Interviewer: The target is a lysozyme inhibitor LprI N-terminal domain-containing protein from Sphingomonadales, with this sequence: MSHTRILPAALLLGLGVCYTASAASEAPQAKVSPSFNCAKARAGSIDKVICASPELSQLDRDMDEDYMRAMAETPRAMWPDILAEQREFIRSRNKCMGIKKQRHHCIAFAYESRIQRLADWIDGSWQE

The starting minibinder is: NKKNRSLPYFLFLGFMKVYERTRKEFRAEAAARGGGPEAEEEEDELADSMFEEFPELAKKILA

All structures and binding effects here are predicted by computation, not measured.

What does the first step, Ala58Val in the binder, do?

Designer: It is computed to be favorable. Alanine and valine both rest against target Phe109 from the binder's second helix, and the larger valine probably covers that ring better. Binder Phe51 now reaches the ring too. Val58 stays in the running best.

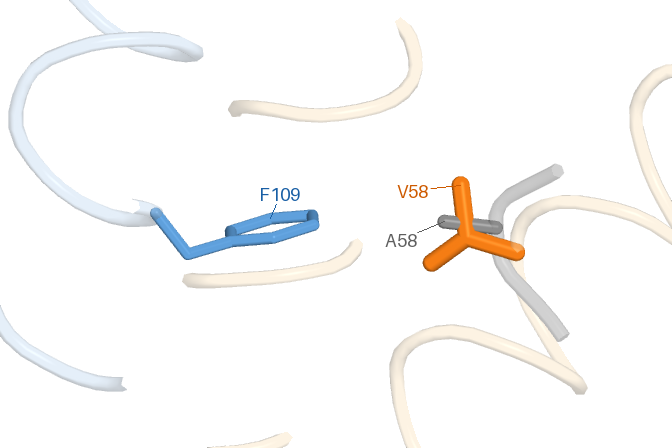
Ala58Val beside target Phe109, with the old side chain gray, the new one orange and target residues blue. Throughout, dashed lines are the polar contacts of just the one model drawn; the text counts only contacts that most of the models share.

Interviewer: What about Asp48Pro, in the same helix?

Designer: Predicted affinity is much lower, so Asp48 stays. The aspartate hydrogen-bonds to the backbone of the target loop at Lys100, Lys101 and Gln102, whereas proline only grazes Gln102. Proline has no polar side chain to hold that loop, and may also distort the binder's helix.

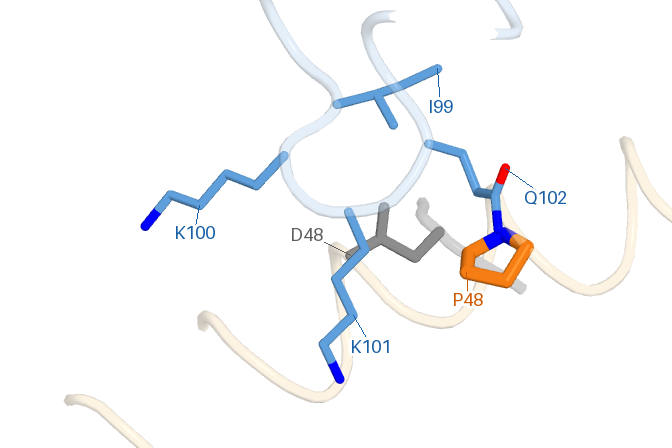
Asp48Pro with target Ile99, Lys100, Lys101 and Gln102.

Interviewer: And Met16His together with Val58Trp?

Designer: The pair is predicted to destabilize the complex greatly and is dropped. Met16, in the binder's first helix, lies against target Lys95, Cys96 and Cys106, while Val58 meets target Phe109. The variant cannot be placed reliably, so its contacts are unknown. Histidine may be too polar, or tryptophan too bulky.

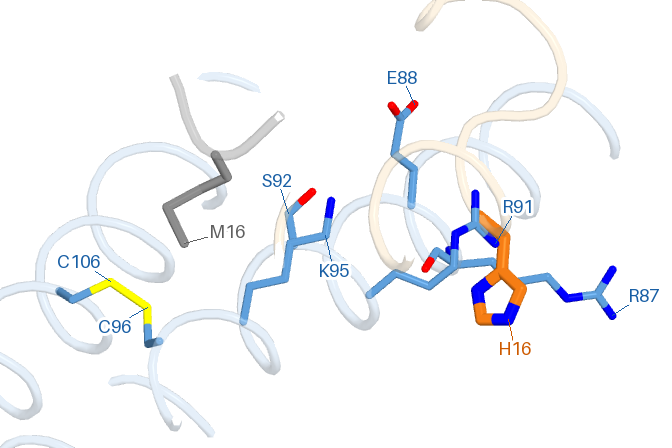
Met16His, laid onto the earlier design's pose, near target Ser92, Lys95, Cys96 and Cys106.

Interviewer: How do Arg5Asn and Phe12Trp fare?

Designer: They are computed to be unfavorable, and neither is kept. Binder Arg5 forms salt bridges with target Asp120 and Asp123; asparagine offers just a hydrogen bond to Asp120. Tryptophan keeps Phe12's contact with target Phe109 and Ala110 but loses Ser92, Cys96 and Cys106. Either loss could be responsible.

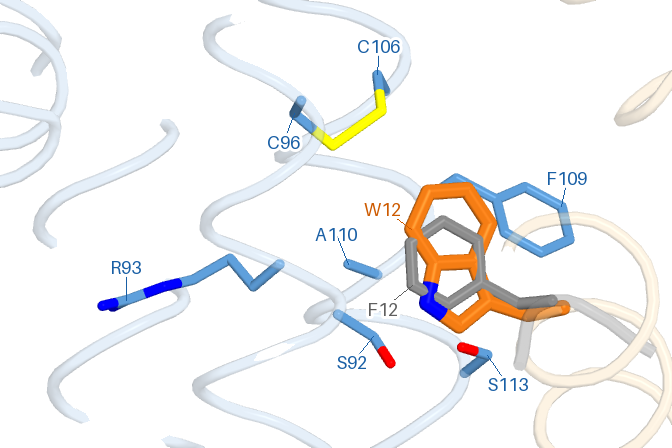
Phe12Trp among target Ser92, Cys96, Cys106, Phe109 and Ala110.

Interviewer: What if Arg5Asn comes with Glu52Leu?

Designer: Predicted affinity is again lower, so both are dropped. Leucine touches target Gln102 as glutamate does, but asparagine only skims target Gln116, Arg117 and Asp120. Both Arg5Asn variants lose the salt bridges, which suggests that this acidic patch prefers a positive charge, though neither isolates the replacement.

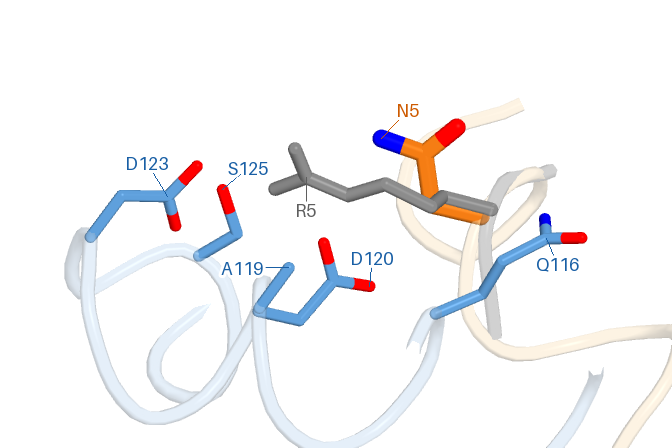
Arg5Asn with target Gln116, Asp120 and Asp123.

Interviewer: What does Phe10Arg do alone?

Designer: Predicted affinity is essentially unchanged, and Phe10 stays. Its ring lies against target Arg117, and arginine puts a like charge there instead. The contacts do not explain why that costs so little.

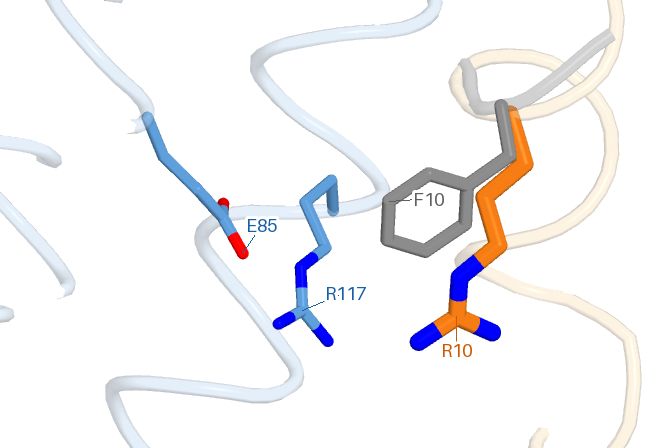
Phe10Arg with target Glu85 and Arg117.

Interviewer: And Tyr9Trp with Phe10Tyr?

Designer: This step is computed to be neutral and is not adopted. Tryptophan gives up Tyr9's hydrogen bonds to the backbone of target Glu85 and Phe89, but still sits against Phe89, Ser113, Arg114 and Arg117. Binder Tyr10 trades ring contact with target Arg117 for a hydrogen bond.

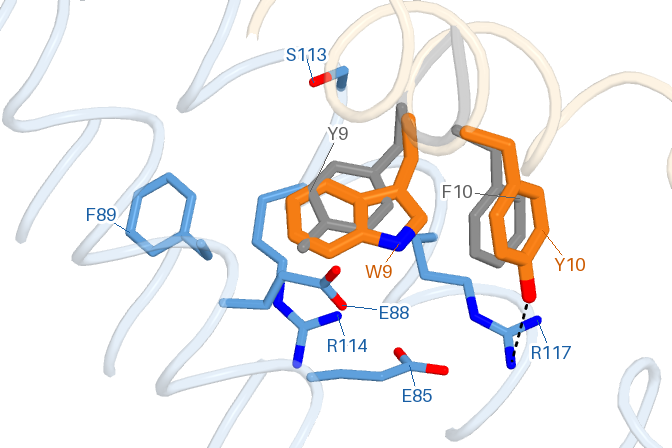
Tyr9Trp and Phe10Tyr with target Glu85, Phe89, Arg114 and Arg117.

Interviewer: What happens with Tyr9Phe and Pro55Met?

Designer: They are predicted to stabilize the complex, and both join Val58 in the running best. Phenylalanine occupies tyrosine's site without the hydroxyl's hydrogen bonds. Binder Pro55 touches only target His105, while methionine also reaches Phe109. That added nonpolar contact may help, as may removing a proline from a helix, but the gain belongs to the pair.

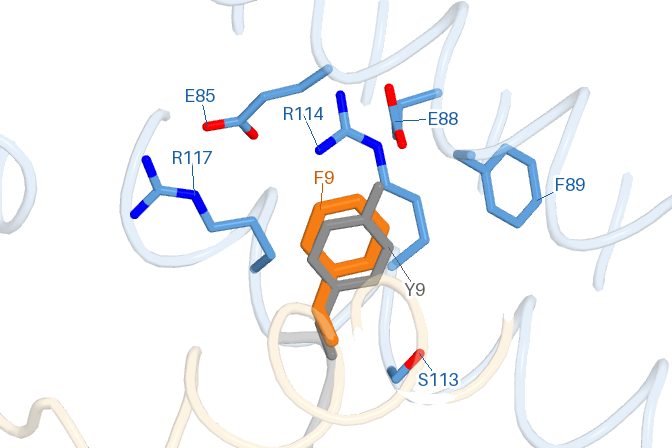
Tyr9Phe among target Glu85, Phe89, Ser113, Arg114 and Arg117.

Interviewer: What about Phe9Tyr with Glu52Ser?

Designer: Predicted affinity holds level, so neither is kept. Tyrosine regains a hydrogen bond to the backbone of target Glu85, and serine bonds to target Gln102, which Glu52 now only brushes. This hints that Met55 matters more than losing the hydroxyl, although serine could be masking a cost.

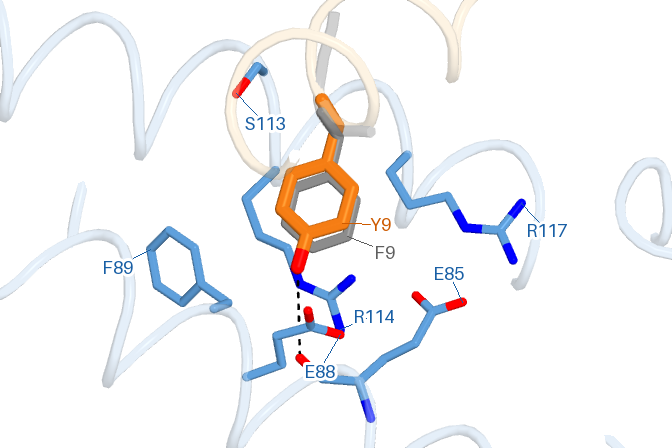
Phe9Tyr with target Glu85, Phe89 and Arg117.

Interviewer: How does Phe10Arg behave on this running best?

Designer: It is again computed to be neutral and is left out. Ring contact with target Arg117 gives way to neighboring positive charges, so the ring appears to contribute little in either background.

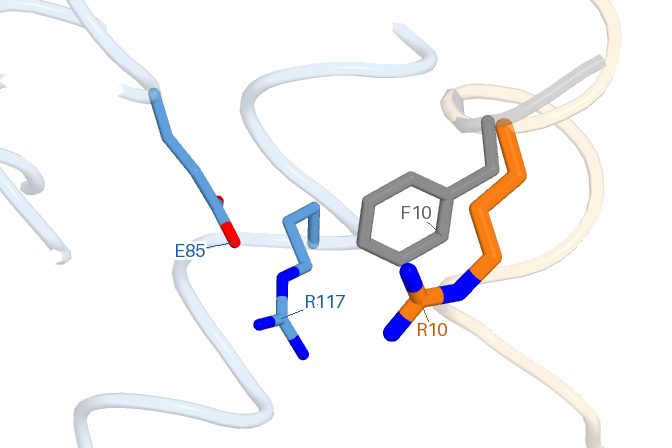
Phe10Arg near target Glu85 and Arg117.

Interviewer: And Ser6Lys with Phe51Asp?

Designer: That is computed to be strongly unfavorable, and both are discarded. Binder Ser6 hydrogen-bonds to target Arg117 and Asp120; lysine finds no lasting partner, and binder Arg5 loses its close fit alongside. Binder Phe51 nestles among target Ile99, Gln102, His105 and Cys106, whereas aspartate retains only Gln102 and bonds to the Lys101 backbone. A charge probably suits that partly nonpolar site poorly, but either replacement could do the damage.

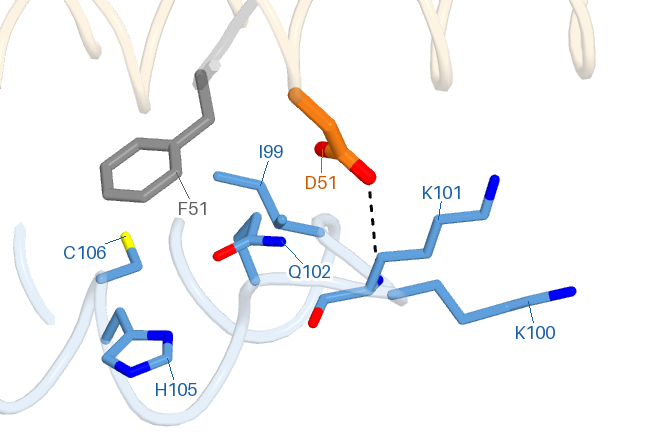
Phe51Asp with target Ile99, Lys101, Gln102, His105 and Cys106.

Interviewer: What do Arg5Lys and Glu45Arg do?

Designer: The predicted stability of the complex hardly moves, and the running best stands. Lysine loses arginine's contact with target Gln116 and Ala119 but keeps the salt bridges to Asp120 and Asp123, supporting the idea that charge matters here. Binder position 45 has no regular partner on the target before or after.

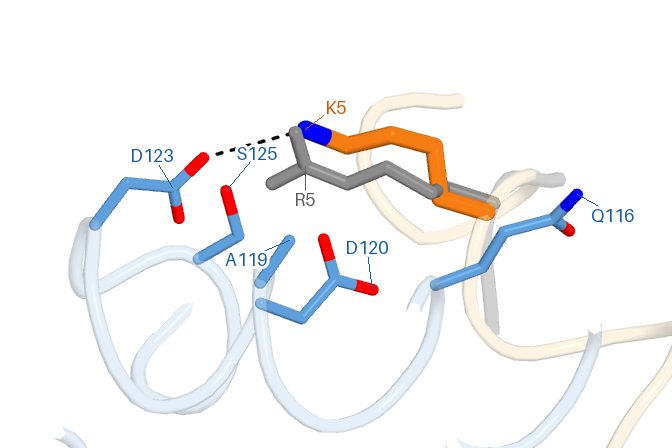
Arg5Lys with target Gln116, Ala119, Asp120 and Asp123.

Interviewer: How about Arg23Ser with Glu52Asn?

Designer: Predicted affinity is about the same, so neither carries forward. Serine gives up Arg23's hydrogen bond to the backbone of target Gly98, while asparagine gains one to target Gln102. These changes may offset each other, or both may be minor.

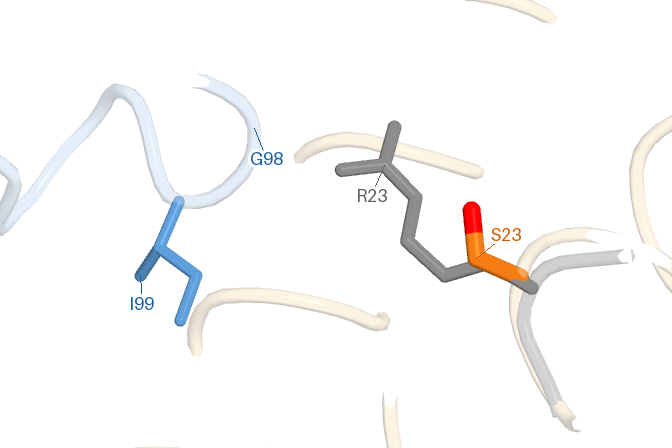
Arg23Ser beside target Gly98 and Ile99.

Interviewer: And Phe9Leu with Glu52Asp?

Designer: Together they are computed to be neutral and are set aside. Leucine keeps the ring's contact with target Ser113, Arg114 and Arg117 but no longer reaches Glu85 or Phe89. Aspartate adds a hydrogen bond to target Gln102. In this pairing, binder position 9 seems not to need an aromatic ring.

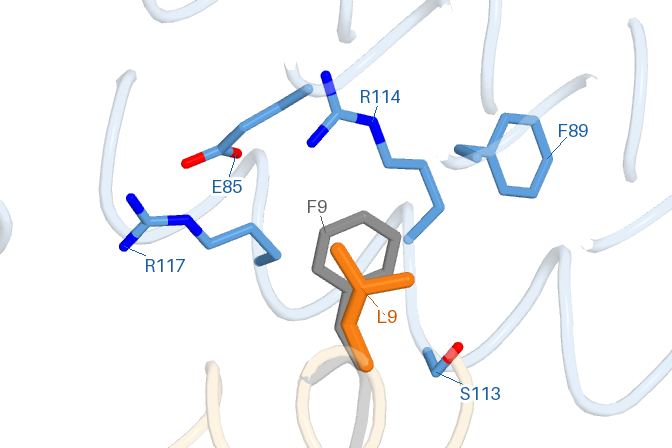
Phe9Leu among target Glu85, Phe89, Ser113, Arg114 and Arg117.

Interviewer: What comes of Phe12Tyr and Asp48Glu?

Designer: They are predicted neither to stabilize nor to destabilize the complex, and are not kept. Tyrosine stays against target Phe109 and Ala110, exchanging contact with Cys96 and Cys106 for hydrogen bonds to the backbone of Ser92 and Arg93. Glutamate preserves aspartate's bonds to the target loop, presumably because it offers the same carboxylate, and adds bonding to Gln102.

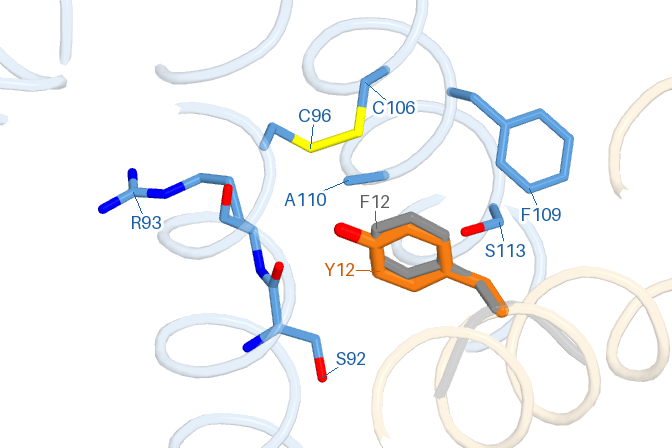
Phe12Tyr with target Ser92, Arg93, Phe109 and Ala110.

Interviewer: What about Phe10Tyr with Glu45Ala?

Designer: No real change in affinity is predicted, so the running best stays. Tyrosine hydrogen-bonds to target Arg117 where phenylalanine leans against it, apparently an even trade. Neither glutamate nor alanine at binder position 45 engages the target consistently.

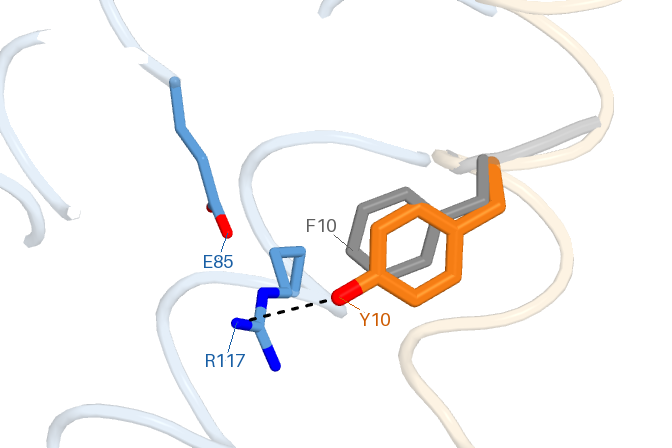
Phe10Tyr near target Glu85 and Arg117.

Interviewer: And Phe12Val with Val58Leu?

Designer: The step is computed to be neutral and is not adopted. Valine shrinks binder Phe12's broad footprint to target Phe109 alone, and Leu58 touches that same ring, as Val58 does. The contacts do not explain why so much can be lost without a penalty.

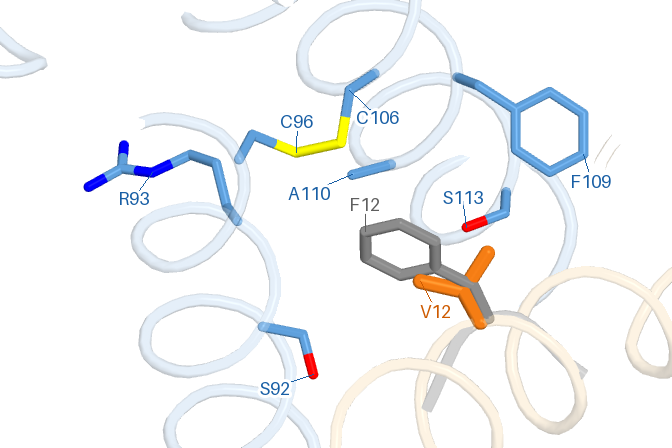
Phe12Val among target Ser92, Cys96, Cys106, Phe109 and Ala110.

Interviewer: What does Arg23Lys do?

Designer: It leaves predicted affinity about where it is, and Arg23 remains. Lysine loses the hydrogen bond to the backbone of target Gly98 and scarcely reaches that residue. Since this replacement comes alone, it is clearer evidence that the bond is dispensable.

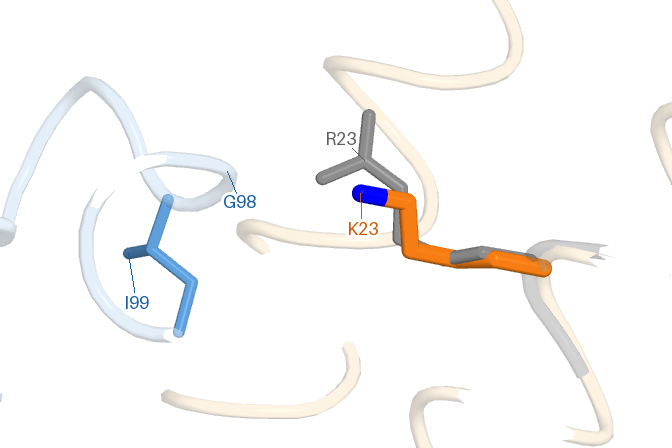
Arg23Lys beside target Gly98 and Ile99.

Interviewer: How do Leu13His and Asp48Ser fare?

Designer: The computed effect is negligible, and neither is kept. Histidine touches target Glu88 as leucine does and adds a hydrogen bond to it. Serine loses aspartate's bonds to the target loop's backbone, but still touches Lys101 and hydrogen-bonds to Gln102. Proline's large penalty may therefore reflect more than a missing carboxylate, unless histidine is compensating here.

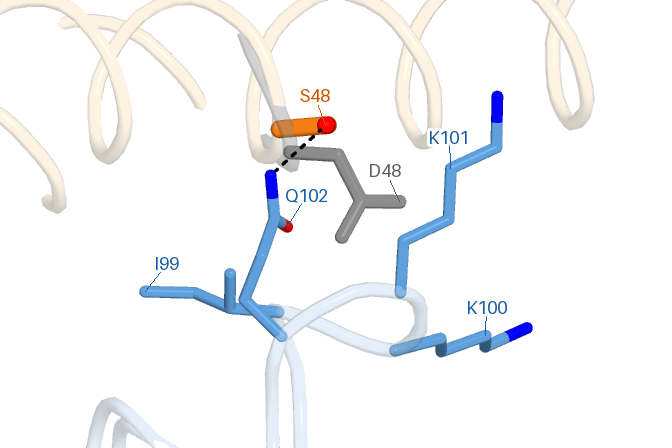
Asp48Ser with target Ile99, Lys100, Lys101 and Gln102.

Interviewer: Which design is best overall?

Designer: The one carrying Tyr9Phe, Pro55Met and Ala58Val, whose predicted affinity is much higher than the starting design's and whose interface is modelled with confidence. Its sequence is: NKKNRSLPFFLFLGFMKVYERTRKEFRAEAAARGGGPEAEEEEDELADSMFEEFMELVKKILA

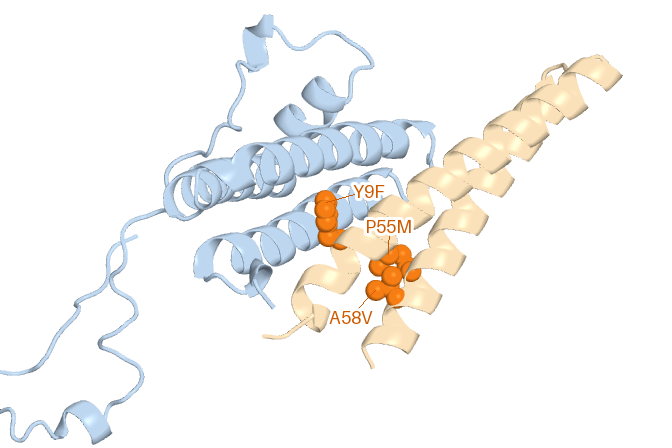
The whole final complex, with the target pale blue, the binder pale orange and the side chains that differ from the start as orange spheres.

Interviewer: What does this target want from a binder?

Designer: The predictions favor nonpolar side chains around target His105, Cys106 and Phe109, supplied by binder Phe12, Phe51, Phe54, Met55 and Val58, with Met16 against nearby target Cys96. Both favorable steps add contact with Phe109. Binder position 9 suits a sizable hydrophobic residue against target Ser113, Arg114 and Arg117, with no need for a hydroxyl.

Among the binder's polar contacts, they favor arginine or lysine at position 5 for target Asp120 and Asp123, a small hydrogen-bonding serine at 6, and aspartate, glutamate or serine at 48 for the target loop from Lys100 to Gln102. Binder positions 10, 23, 45 and 52 look permissive, and extra hydrogen bonds bring no evident gain.

The clearest thing to avoid is proline at binder position 48. Losing the positive charge at 5 also looks costly. Met16His with Val58Trp and Ser6Lys with Phe51Asp are predicted to be strongly unfavorable as pairs, and Phe12Trp remains suspect, though none of those replacements can be blamed alone.